# Reading a nanobody's interface with an oxidoreductase

The target is an oxidoreductase from Enterobacteriaceae.

Target sequence: MSQVLLTGATGLVGGHLLRLLQNEPRISTIAAPTRRPLAPAEGVFNPHDPQLTDALAQVVDPVDIVFCCLGTTRREAGSKEAFVHADYTLVVDTALTGKRLGAQHMLVVSAMGANAHSPFFYNRVKGEMEAALIEQDWPRLTIARPSMLSGEREKKAGQ

Starting nanobody, numbered sequentially along the chain: QVQLVESGGGSVQAGGSLRLSCAASGQISPNAEVGWFRQAPGKEREGVAALTTGDGDTYYADSVKGRFTVSLDNAKNTVYLQMNSLKPEDTALYYCAALDPDIYVAGGPLSITYWGQGTQVTVSA

All structures and binding effects here are computed estimates that only experiments could confirm.

## The charged rim and the aromatic patch

Is the Q27E+N31E variant predicted to show enhanced affinity over the template, the best design so far?

Prediction: No, comparable. In the binder's CDR1, position 27 makes no stable contact either way. Glu31 keeps Asn31's contact with target Arg74 and adds a salt bridge to target Arg75. The pose shifts, however, and the extra charge pair brings no evident gain.

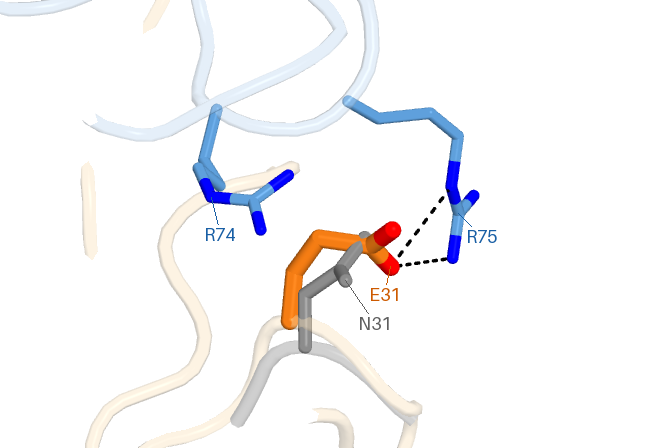
N31E beside target Arg74 and Arg75, with the old side chain gray, the new one orange and target residues blue. Dashes in these pictures mark polar contacts in a single prediction; a bond that most other predictions lack is treated as absent in the text.

Would D57W+D102S+G108Y make the binder better?

Prediction: Probably not; it looks worse. Binder Asp57 in CDR2 and Asp102 in CDR3 lose their salt bridges to target Lys80 and Arg75. Trp57 lies against target Lys80 and Phe121, while Ser102 finds no lasting partner. Tyr108 reaches target Val13, Val109 and Pro146 in a shifted pose, but the added packing apparently cannot replace the charge pairs.

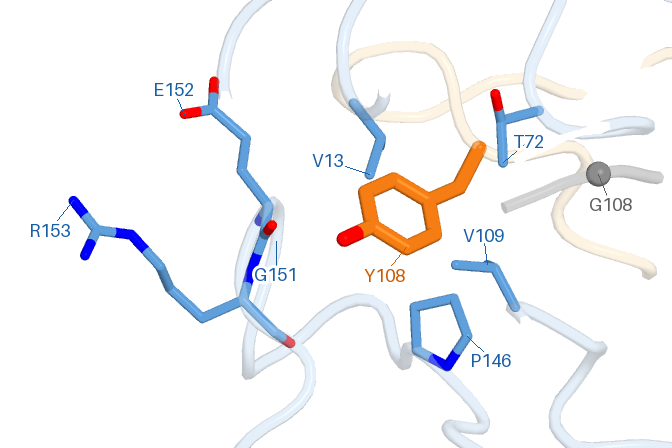
G108Y near target Val13, Val109 and Pro146, with the old binder laid onto the new pose.

Might the E33Y+A50R variant be expected to bind the target more poorly?

Prediction: Yes, much poorer binding is expected, and no reliable pose emerges. In the template, binder Glu33 hydrogen-bonds to the backbone of target Phe121 and Tyr122, and binder Ala50 rests against target Pro119 and Phe120. Bulkier side chains may crowd this aromatic patch.

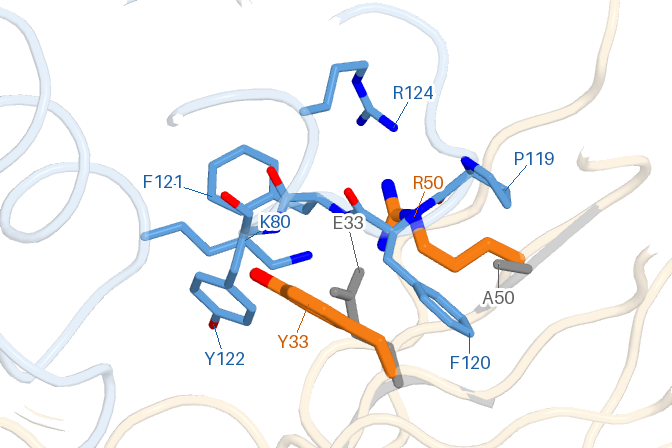
E33Y+A50R laid onto the template's pose, near target Pro119, Phe120, Phe121 and Tyr122.

Does the T52D+Y104R variant show enhanced computed affinity over the template?

Prediction: Yes, enhanced. In CDR2, Asp52 turns threonine's hydrogen bond to target Lys80 into a salt bridge. In CDR3, Arg104 trades tyrosine's packing against target Thr73, Glu76 and Glu152 for a salt bridge to Glu76. The pose shifts, and either charge match could explain the gain. This variant becomes the template.

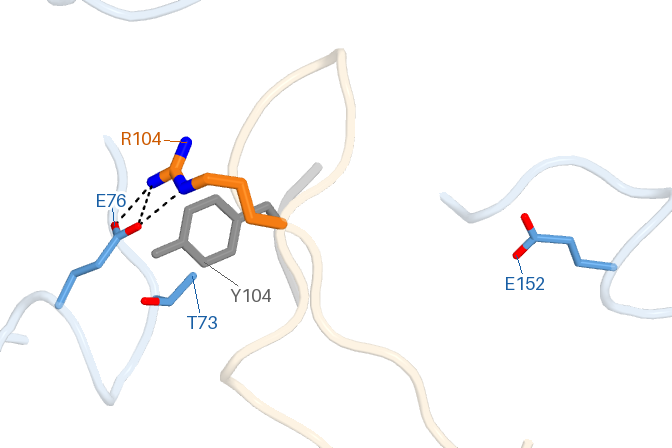
Y104R beside target Thr73, Glu76 and Glu152.

## Around the target's Phe120

Would G35I+T113N make the binder better?

Prediction: Probably not; it looks far worse. Binder Gly35 and Thr113 both graze target Phe120 in the template, and the variant cannot be placed with confidence. Glycine may leave room for the ring that branched isoleucine would fill, though Asn113 could also be responsible.

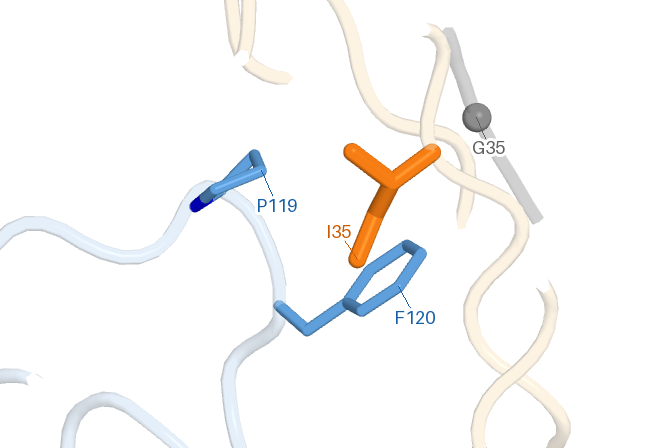
G35I laid onto the template's pose, beside target Pro119 and Phe120.

Might the E33D+D52S+S111R variant be expected to bind more poorly?

Prediction: Yes, poorer binding is expected. Binder Asp33 preserves glutamate's backbone hydrogen bonds, but Ser52 reduces the salt bridge with target Lys80 to a hydrogen bond. Arg111 gives up serine's contact with target Tyr122 and bridges to target Asp87. Those losses may outweigh the new pairing.

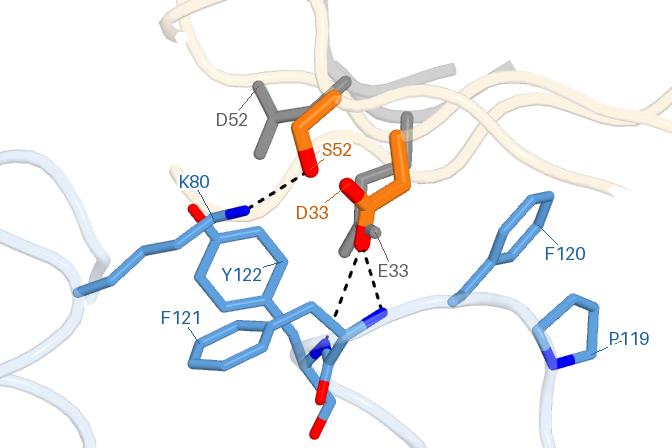
E33D+D52S near target Lys80, Phe120, Phe121 and Tyr122.

Is the G35D+L99R variant predicted to show enhanced affinity?

Prediction: No, greatly diminished, with no dependable pose. Binder Leu99 in CDR3 normally packs against target Phe120 and Tyr122, and binder Gly35 skirts Phe120. Burying charges against these rings is probably costly, since they must shed water.

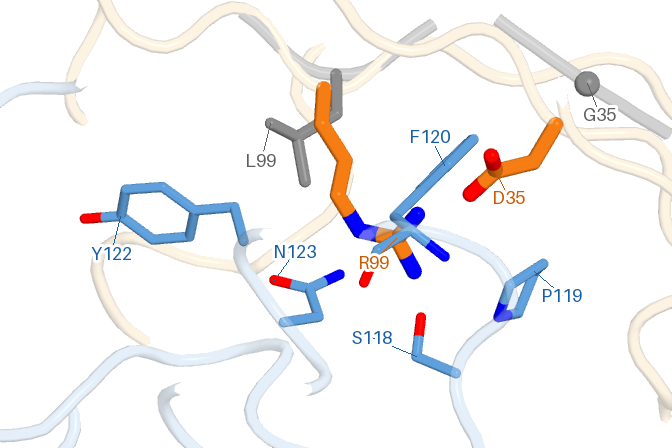
G35D+L99R laid onto the template's pose, near target Phe120, Tyr122 and Asn123.

## Along the binder's CDR3

Would L99F+R104T+A106S make the binder better?

Prediction: Probably not; it looks worse. Phe99 keeps leucine's aromatic partners and adds target Asn123. Thr104 exchanges the bridge to target Glu76 for contact with target Thr73, and Ser106 remains peripheral. Binder Pro101 also loses its backbone hydrogen bond to target Arg74, perhaps because the larger ring nudges the loop.

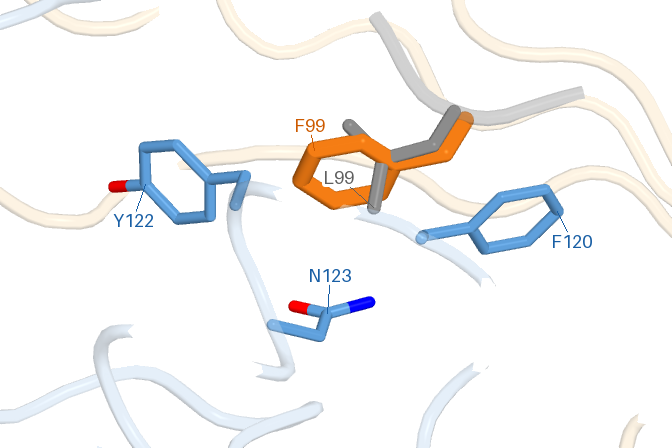
L99F beside target Phe120, Tyr122 and Asn123.

Might the R104V+V105D+L110V variant be expected to bind more poorly?

Prediction: No; binding should be similar. Val104 drops the bridge to target Glu76, while Asp105 sits closer against target Met148 than valine did. Val110 keeps Met148 but loses leucine's contacts with target Pro146 and Ser147. The bridge seems either dispensable or compensated for.

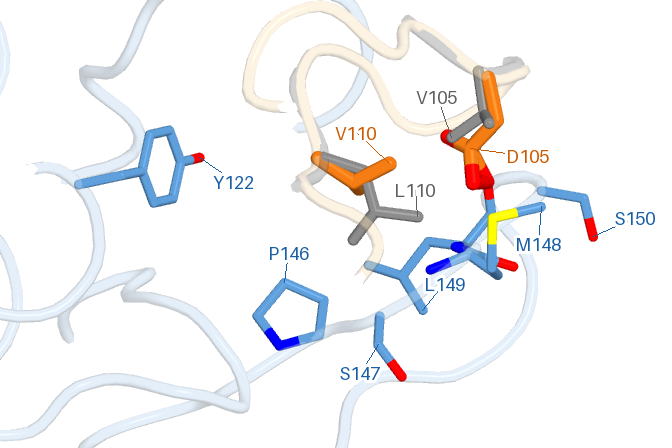
V105D+L110V near target Pro146, Ser147 and Met148.

Does the R104V+A106G+I112Y variant show enhanced modelled affinity?

Prediction: No, diminished. Val104 again loses the bridge, Gly106 brushes target Leu12 as alanine did, and Tyr112 takes over isoleucine's contact with target Met148. Since Val104 was tolerated before, glycine's flexibility or tyrosine's bulk may matter, but the contacts do not settle it.

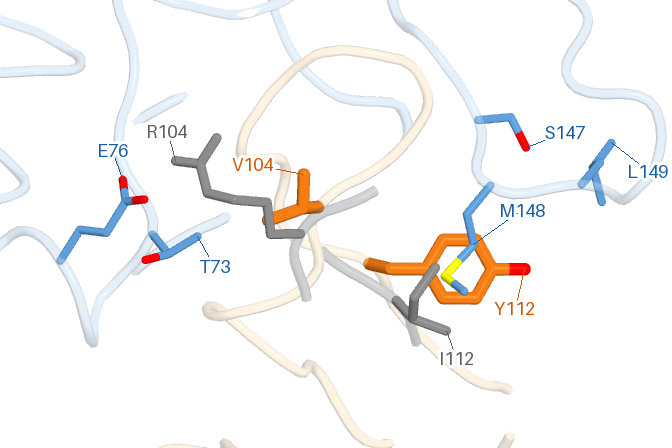
R104V+I112Y near target Thr73, Glu76 and Met148.

Would V34I+R104T+G107P make the binder better?

Prediction: Probably not; it looks unchanged. Ile34 in CDR1 stays at the fringe of target Phe120, like valine. Thr104 forfeits the bridge to target Glu76, while Pro107 packs against target Val13, which glycine only grazed. The nonpolar contact might offset the lost pairing.

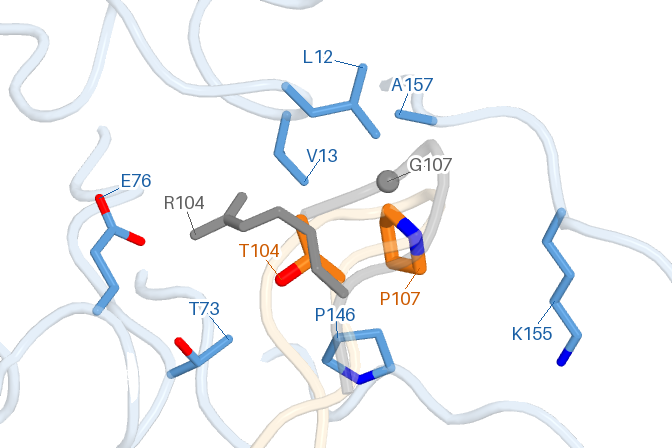
R104T+G107P near target Leu12, Val13, Thr73 and Glu76.

Might the L110V+S111G variant be expected to bind more poorly?

Prediction: No; it should bind better. Val110 retains only target Pro146 among leucine's partners. Gly111 replaces serine's packing against target Tyr122 with a hydrogen bond from its own backbone. Smaller residues may let the loop settle closer, although neither mutation is tested alone. Both enter the template.

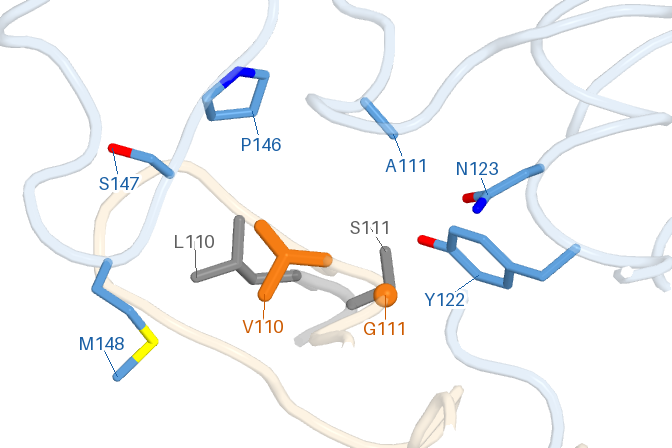
L110V+S111G near target Tyr122, Pro146 and Met148.

## Where CDR2 and CDR3 meet the target

Is the D52T+V105I+V110L variant predicted to show enhanced affinity?

Prediction: No, diminished. Binder Asp52 now bridges both Arg74 and Lys80 on the target, whereas neutral Thr52 holds only Lys80. Ile105 adds target Ser147 to valine's Met148 contact, but Leu110 leaves target Pro146. The pose shifts, and binder Pro109 loses target Gly71 and Thr72. Undoing two earlier mutations plausibly contributes.

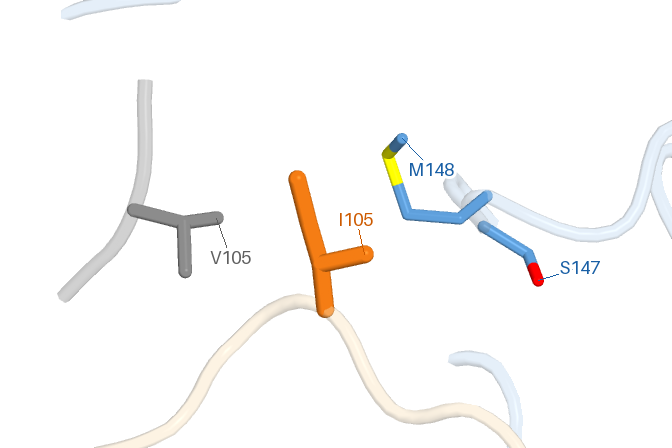
V105I beside target Ser147 and Met148, with the old binder laid onto the new pose.

Would A106Q+I112V make the binder better?

Prediction: Probably not; it looks far worse. Gln106 loses alanine's light touch on target Leu12 and Val13, and position 112 moves from target Met148 to Phe120. In the shifted pose, binder Asn31, Pro101 and Asp102 lose contacts with target Arg74. A new bridge from binder Asp55 to that arginine seems insufficient compensation.

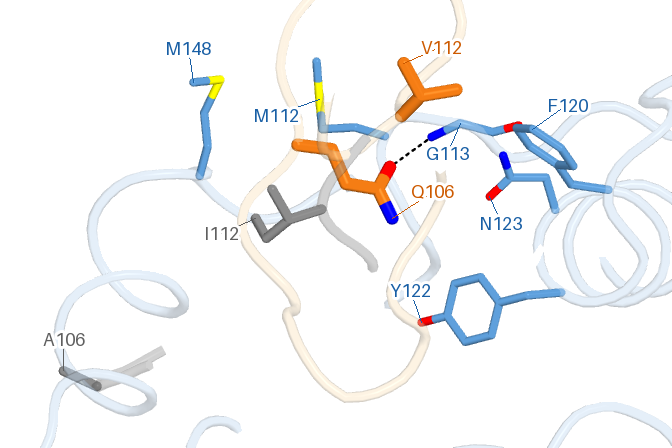
A106Q+I112V near target Phe120, Tyr122 and Met148, with the old binder laid onto the new pose.

Might the G54S+Y59G+G108I variant be expected to bind more poorly?

Prediction: No; it should bind better. In CDR2, Ser54 gains a hydrogen bond to target Arg74, while Gly59 gives up most of tyrosine's contact with target Pro119. In CDR3, Ile108 packs against target Val13, which glycine scarcely reached. The polar and nonpolar additions both suit their partners and may share the credit. This variant becomes the template.

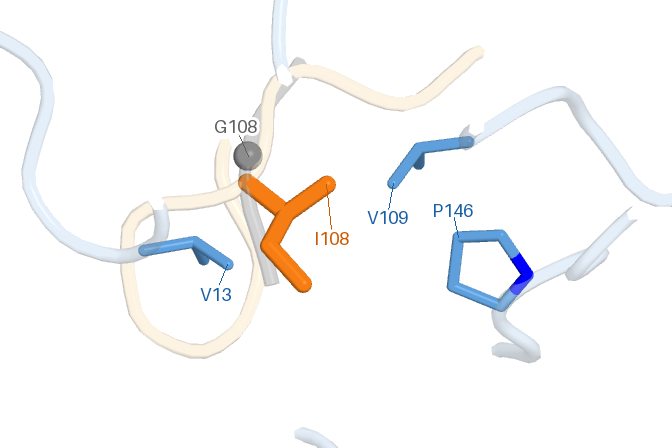
G108I near target Val13, Val109 and Pro146.

Does the E33Y+D102E variant show enhanced computed affinity?

Prediction: No, greatly diminished. Tyr33 packs against the aromatic patch but loses glutamate's hydrogen bonds to the backbone of target Phe121 and Tyr122. Glu102 turns to target Thr73, abandoning aspartate's salt bridge to target Arg75 and hydrogen bonds to the Arg74 and Arg75 backbone. Reach and geometry appear to matter even when charge is preserved.

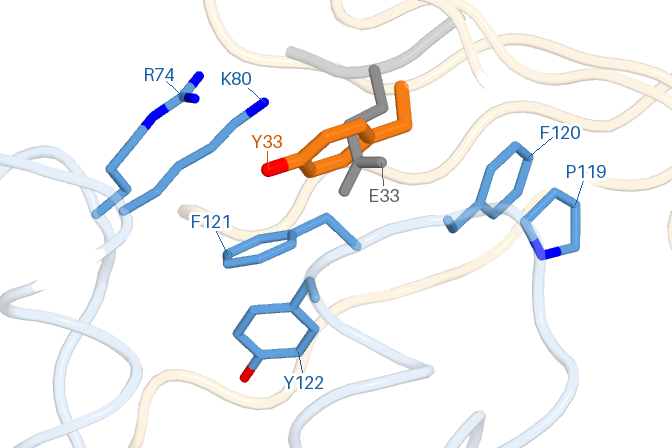
E33Y near target Phe120, Phe121 and Tyr122.

## What this target wants from a binder

The best design carries T52D+G54S+Y59G+Y104R+G108I+L110V+S111G. It is predicted to bind far better than the starting nanobody, with a confidently modelled interface.

Final sequence: QVQLVESGGGSVQAGGSLRLSCAASGQISPNAEVGWFRQAPGKEREGVAALDTSDGDTGYADSVKGRFTVSLDNAKNTVYLQMNSLKPEDTALYYCAALDPDIRVAGIPVGITYWGQGTQVTVSA

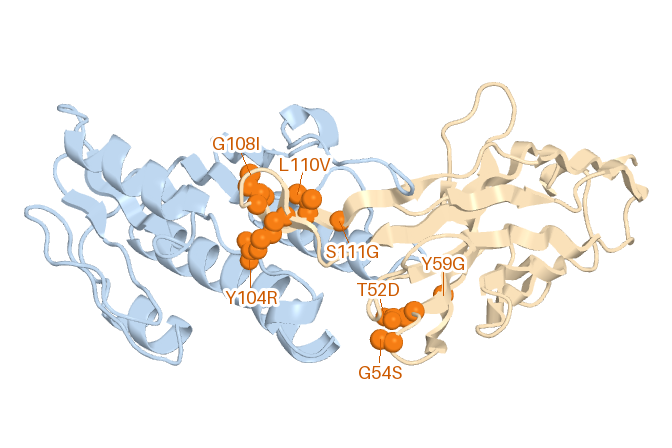
The final complex, with the target pale blue, the binder pale orange and side chains that differ from the start as orange spheres.

The predictions favor aspartates at binder positions 52, 55, 57 and 102, facing the target's basic Arg74, Arg75 and Lys80, with Ser54 adding a hydrogen bond. Binder Arg104 complements target Glu76 but appears replaceable.

At the target's aromatic Phe120, Phe121 and Tyr122, they favor a carboxylate at binder position 33 to bond with the backbone, leucine at 99 for packing, and small residues at 35, 50 and 111. Further along CDR3, aliphatic Ile108, Val110 and Ile112 suit the nonpolar surface around target Val13, Pro146 and Met148.

Because mutations come in groups, these individual preferences remain inferences. The predictions argue against crowding target Phe120 with new bulk or charge, replacing binder Asp52 or Asp102, and disturbing the backbone hydrogen bonds that tie CDR3 to target Arg74.